Mutational Analysis of an Antibody Fv Designed Against a TonB Domain Protein

The target was a TonB C-terminal domain-containing protein from Flavobacterium.

Target sequence: MIIITSCQKESSKPAIVNPPLKVKKEAPKKTVFEYGVDENDKEIYNRTLVDSSPEYPGGINKFNIFLTKTYVMPKEAVENEAMGGIFTSFVIEKDGTLSQIKLLRDFGYGSGEELVRVLKLSPNWTPALKGGKRVRYIYSFPFYVK

Starting Fv, numbered sequentially along each chain: VH: QVQLQESGPGLVKPSETLSLTCTVSGFEELSGFLHWVRQAPGKGLEWLGVIDLAFFQQYNTPFTSRLTISVDTSKNQFSLKLSSVTAADTAVYYCARDDLKEEDHWGQGTLVTVSS VL: EIVLTQSPDFQSVTPKEKVTITCRASQSTYNQLHWYQQKPDQSPKLLIKHIKQRVSGIPSRFSGSGSGTDFTLTINSLEAEDAATYYCQQDFHLDLTFGQGTKLEIK

Backbone model:
């Protein structure tokens, strides 16, 4: 959140534009993985419906670093001086794994496919919580490649 | 195959709220970006804002205090509410879907006139 | 905000002639510059994405070029059905912006 604000003057820097909503409730007192699961709840929740948002290990700044360090600009994109935002969505499962990675927009030349590859390398996230249970959560963000 | 249709009142009084709904059909769920764009009579296109299924939202800066865009996935609809309207808000309003794998899709547009 | 300025605002053109429409951005959009066509009483239609990539079904007489802040839409042999208003649009930054439009008429 704060990094996104400070990056507005340099719009070409990598930034995650739509971070999860902050929940004003006090953070859980125990680890998220100690919360139970309703195996019959198949619903995918969005950021407005949960009590606690999922989190990349170490928070959103660490996620941005992981993406920036791991992403490799495709050769064809470099050759064509292509640049821009790559928009994806994915499901953070109850066990923190990522699934249903969808490419929503890219700047061509294999730029989006490379981000999908990088996302498949993600460590497990902490899952979202609703009603004291770990739930499936859809996450969406733009990633700008520098 | 994907079709978008705007609906809502064609006449709105000044100071009231303009409210429109876009219904998406063609069995691709509300995936991709869902935009509202308007066009005043005889003028150019003006982007209003965007939303996606995960509630990524962005509003054009001049509209941030007056504009709300929302989505209802159970009805395959997304909506626009623009508060405190004036004659300057008279326009054809379009909904549009932007999906990387498909061509863009636009509704036919609906004229909303702001008048007493 | 990235401001897109098109030139000319209006052009009356003889069929079969070459038409050039320019778009200048207030800052670099890289390849995030697209062209739309809007025929009278119709919704806008995407013609070219990412500067030069024609959308499926768009005739080859339409081409795009440019880089950085200066972009061009070219119609190499104008057809009567090409009478329309043309817009450039950028999505490098949110807020998304359109150029003011270029109206083409047939002489």

Binding was never measured, and all structures and outcomes described here are computed predictions.

1. The first candidate carried two light-chain mutations, Q to S at position 32 and F to M at position 92. Predicted affinity was essentially unchanged, and the parent was kept. Q32 had hydrogen-bonded to the backbone of target M83 and rested against target G84 and F107, whereas serine only grazed F107. Methionine preserved the contact of F92 with target G84.

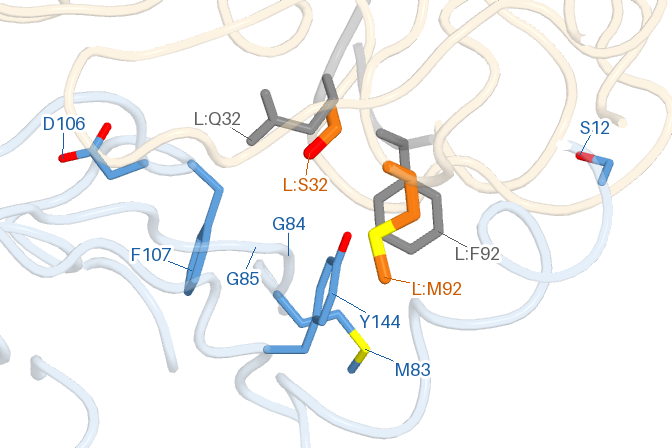
Light-chain Q to S at position 32 and F to M at position 92 near target M83, G84 and F107, with old side chains gray, new ones orange and target residues blue. The close-ups each come from a single predicted structure, whose polar contacts are dashed; a bond that most other predictions lack is treated as absent in the text.

2. Light-chain Y to E at position 30, N to F at position 31 and K to I at position 52 gave a far poorer predicted binder, which was discarded. Y30 had lain against target M83, N31 had hydrogen-bonded to the backbone of target M83 and F107, and K52 had been peripheral. The candidate could not be placed reliably, so its contacts are unknown, although a phenylalanine side chain cannot form asparagine's hydrogen bonds.

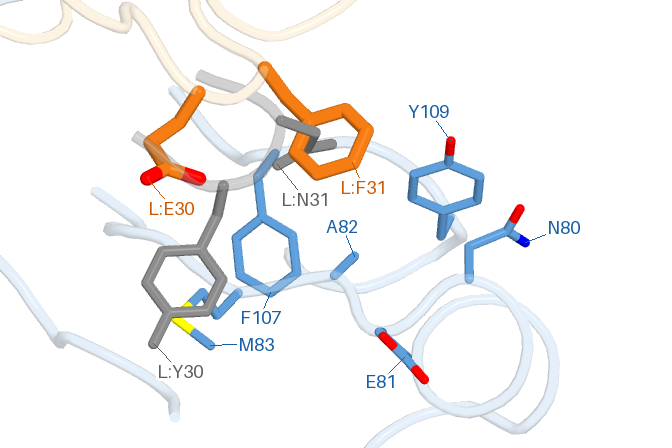
Light-chain Y to E at position 30 and N to F at position 31 near target A82, M83 and F107.

3. With heavy-chain L to N at position 30 and light-chain L to F at position 94, predicted affinity increased, and the candidate became the parent. Neither leucine had engaged the target consistently, but the asparagine met target I138 and the phenylalanine reached target I4 and S6. Further contacts appeared with target I3 and T5. The broader interface may explain the gain, which could not be assigned to either mutation.

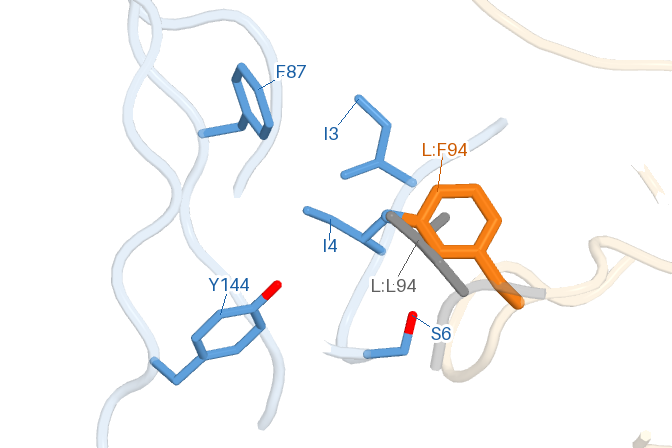
Light-chain L to F at position 94 near target I4, S6 and F87.

4. Heavy-chain F to Y at position 56, D to Y at position 98 and L to D at position 100 were together expected to enhance affinity, and were carried forward. Y56 retained contact with target F87 and added P142. However, the binder shifted, position 98 lost its salt bridge to target R105, and position 100 no longer packed along target L103 to D106. These changes, mostly losses, do not readily explain the improvement.

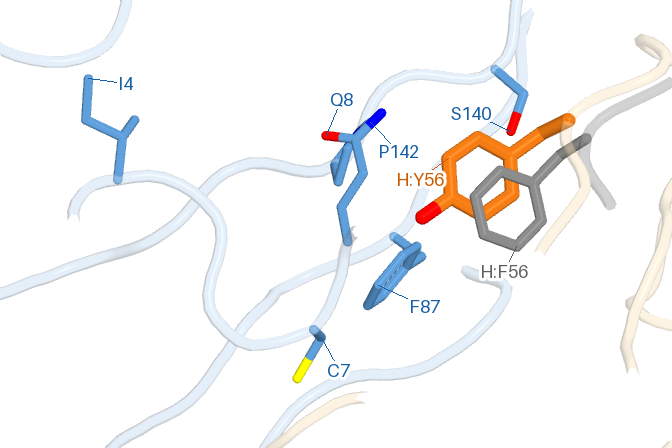
Heavy-chain F to Y at position 56 near target F87, S140 and P142.

5. A candidate with light-chain Y to I at position 30 and H to S at position 93 was predicted to bind more weakly and was dropped. Isoleucine scarcely reached target M83, and serine lost the histidine's marginal contacts. As the binder moved, light-chain N31 and H50 lost hydrogen bonds to the backbone of target M83 and D106, respectively. The tyrosine ring may have helped hold this region in place.

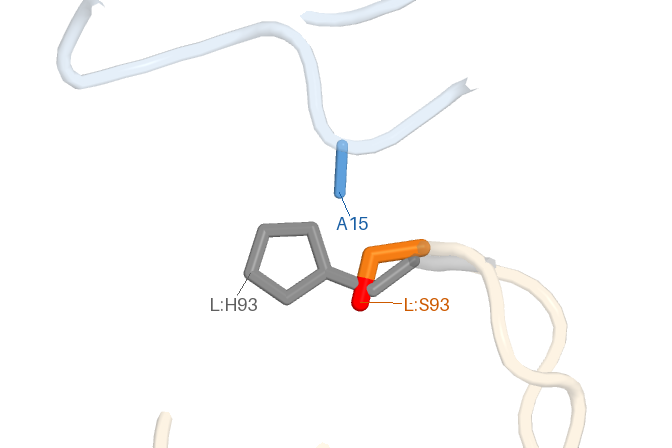
Light-chain H to S at position 93 near target A15, with the parent superimposed on the new pose.

6. Heavy-chain F to L at position 33 produced a better predicted binder, which became the parent. Like phenylalanine, leucine sat against target F87 and L104, but the binder repositioned and heavy-chain K101 gained a salt bridge to target E113. The smaller side chain plausibly satisfied the same hydrophobic patch while allowing a more favorable fit elsewhere.

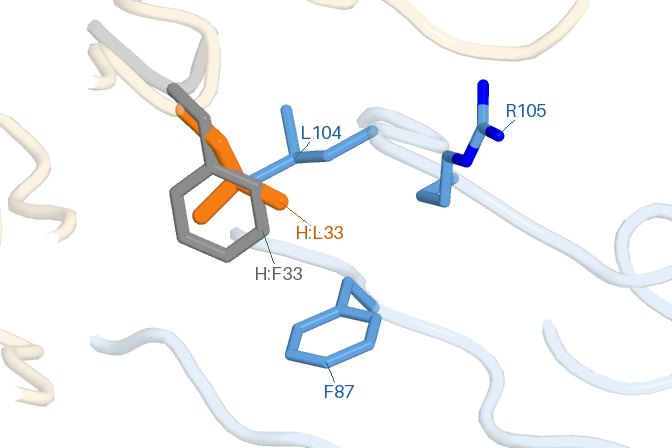
Heavy-chain F to L at position 33 near target F87, L104 and R105.

7. Heavy-chain K to L at position 101 and light-chain Y to F at position 30 left predicted affinity about the same and were not adopted. Leucine gave up the salt bridges to target D106 and E113, while phenylalanine stayed against target M83. Unless the two effects cancelled, neither the lysine's charge nor the tyrosine's hydroxyl was essential.

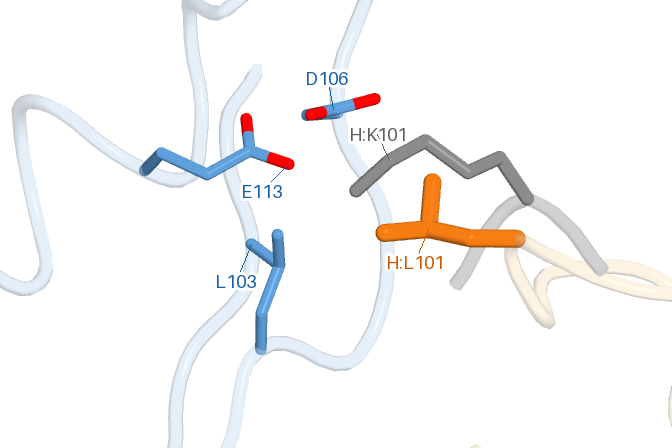
Heavy-chain K to L at position 101 near target L103, D106 and E113.

8. Light-chain F to V at position 92 was expected to have little effect on affinity, so the parent stood. The ring had covered target M83 and G84, whereas valine merely brushed target Y144. The binder shifted and lost several contacts, including the hydrogen bond from light-chain N31 to target M83, but new contacts with target G85 and I86 may have compensated.

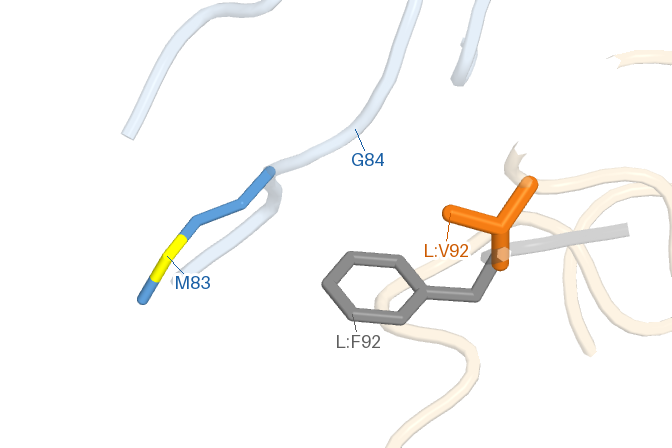
Light-chain F to V at position 92 near target M83 and G84.

9. After heavy-chain N to W at position 30, the candidate was predicted to bind about as tightly as the parent, which was retained. Asparagine had hydrogen-bonded to target Q100 and contacted I138, while tryptophan only skimmed target K102. A new salt bridge from heavy-chain E29 to that lysine possibly offset the loss.

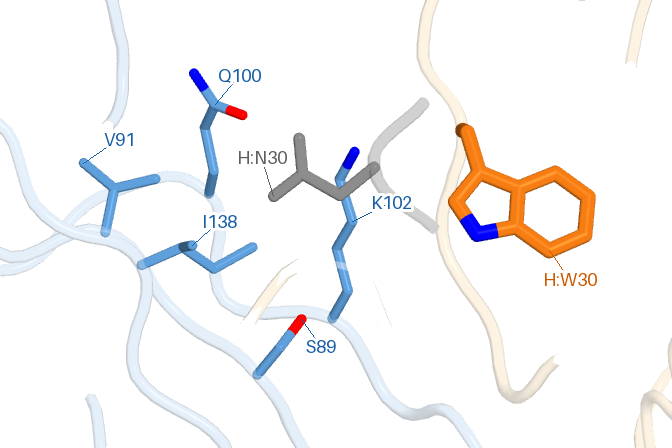
Heavy-chain N to W at position 30 near target Q100, K102 and I138.

10. Heavy-chain A to L at position 54 and Q to E at position 58 were combined with light-chain Y to G at position 30. Predicted affinity decreased sharply, and the candidate was rejected. No reliable complex emerged, so any explanation is tentative. Leucine may have been too bulky where A54 had fitted against the target strand from I138 to S140, and glycine removed the ring beside target M83. Q58 had made little contact.

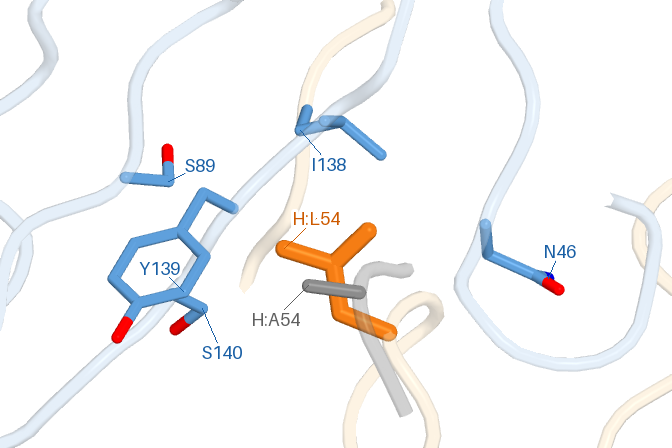
Heavy-chain A to L at position 54 near target I138, Y139 and S140.

11. Heavy-chain F to G at position 55, with light-chain Y to G at position 30 and F to L at position 92, was expected to reduce affinity greatly and was not kept. F55 had packed against target R47 and T48 and made a backbone hydrogen bond to R47, but glycine was left with only glancing contact. L92 still met target M83, although G30 hardly did, and light-chain N31 lost its hydrogen bond there. Stripping aromatic packing from two separate loops probably contributed.

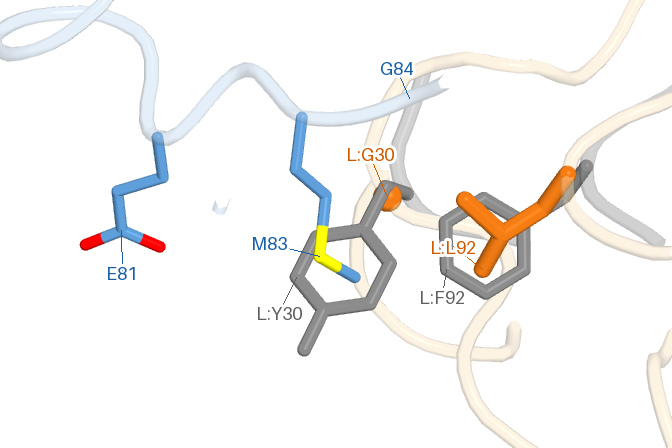
Light-chain Y to G at position 30 and F to L at position 92 near target E81, M83 and G84.

12. The candidate with heavy-chain Y to T at position 98 was expected to be a weaker binder, so tyrosine stayed. Tyrosine had only lightly touched target L104 and R105, and threonine lightly touched L104, so direct contacts explain little. Because the binder shifted, the ring may have supported the conformation of its own loop.

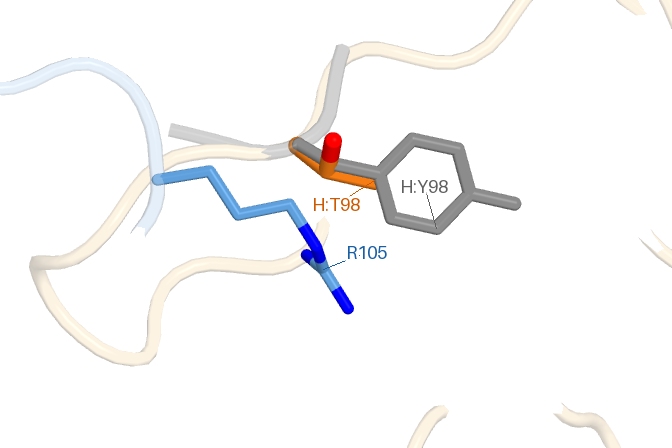
Heavy-chain Y to T at position 98 near target R105.

13. The heavy-chain reversion of D to L at position 100 made no appreciable difference to predicted affinity, and aspartate remained. A backbone-to-backbone hydrogen bond with target L104 gave way to packing against target L103, apparently an even exchange. This suggests that the gain in candidate 4 owed more to its other mutations.

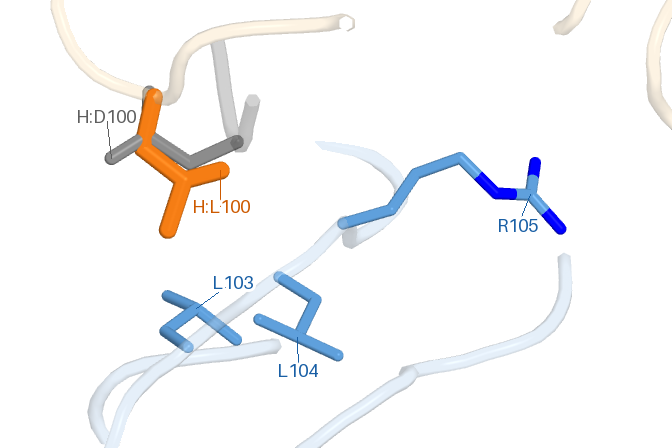
Heavy-chain D to L at position 100 near target L103, L104 and R105.

14. Heavy-chain D to T at position 52, with light-chain Y to I at position 30 and D to G at position 91, yielded a much poorer predicted binder that was set aside. T52 kept the hydrogen bond to target S140, and I30 still lay against target M83. G91 formed a backbone hydrogen bond with target T5, but the salt bridge to target R105 was gone. Losing that charge pairing may have been costly, although the binder also moved, breaking contacts with target A82, E113 and the backbone of M83.

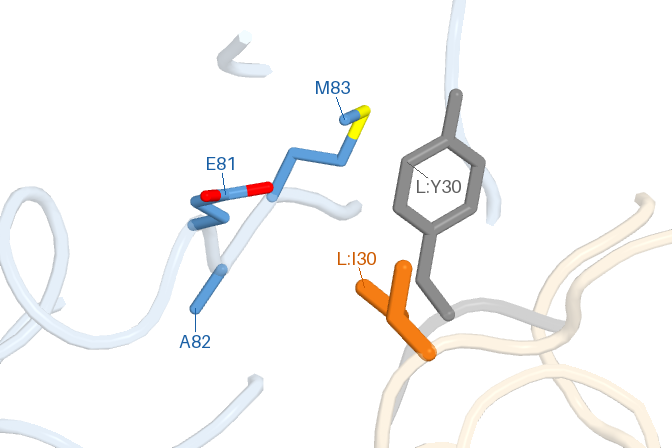
Light-chain Y to I at position 30 near target E81, A82 and M83.

Candidate 6 was the best design overall and was predicted to bind far more tightly than the starting Fv, with a confidently modelled interface. It had acquired heavy-chain N30, L33, Y56, Y98 and D100, and light-chain F94.

Final sequence: VH: QVQLQESGPGLVKPSETLSLTCTVSGFEENSGLLHWVRQAPGKGLEWLGVIDLAFYQQYNTPFTSRLTISVDTSKNQFSLKLSSVTAADTAVYYCARYDDKEEDHWGQGTLVTVSS VL: EIVLTQSPDFQSVTPKEKVTITCRASQSTYNQLHWYQQKPDQSPKLLIKHIKQRVSGIPSRFSGSGSGTDFTLTINSLEAEDAATYYCQQDFHFDLTFGQGTKLEIK

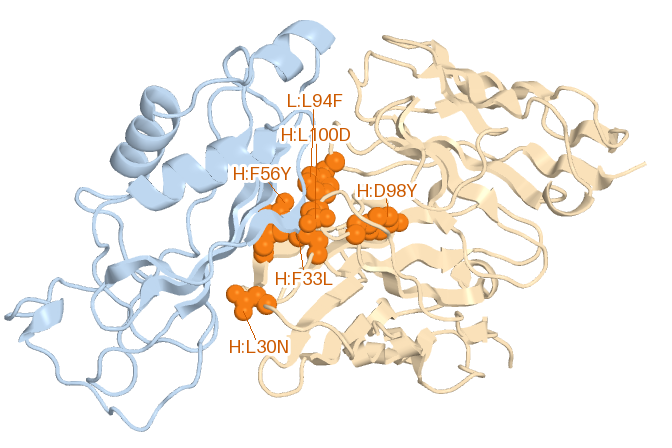
The final complex, with the target pale blue, the binder pale orange and side chains that differ from the start as orange spheres.

For this target, the predictions favor leucine over phenylalanine at heavy-chain position 33, against target F87 and L104, and tyrosine over threonine at heavy-chain position 98. Both preferences rest on single mutations. Less certainly, combined mutations point to a small heavy-chain residue at 54 against the target strand, and aromatic ones at 55 and 56 against target R47 and T48, and F87 and P142, respectively.

In the light chain, they appear to favor aromatic rings at 30 and 94, beside target M83 and F87, a side chain at 31 that hydrogen-bonds to the target backbone, and an acidic residue at 91 opposite target R105. Heavy-chain positions 30, 100 and 101 and light-chain positions 32 and 92 tolerated change. The predictions argue against glycine in place of the packing rings or light-chain D91, and against bulk at heavy-chain 54 or light-chain 31, although each was tested only alongside other mutations.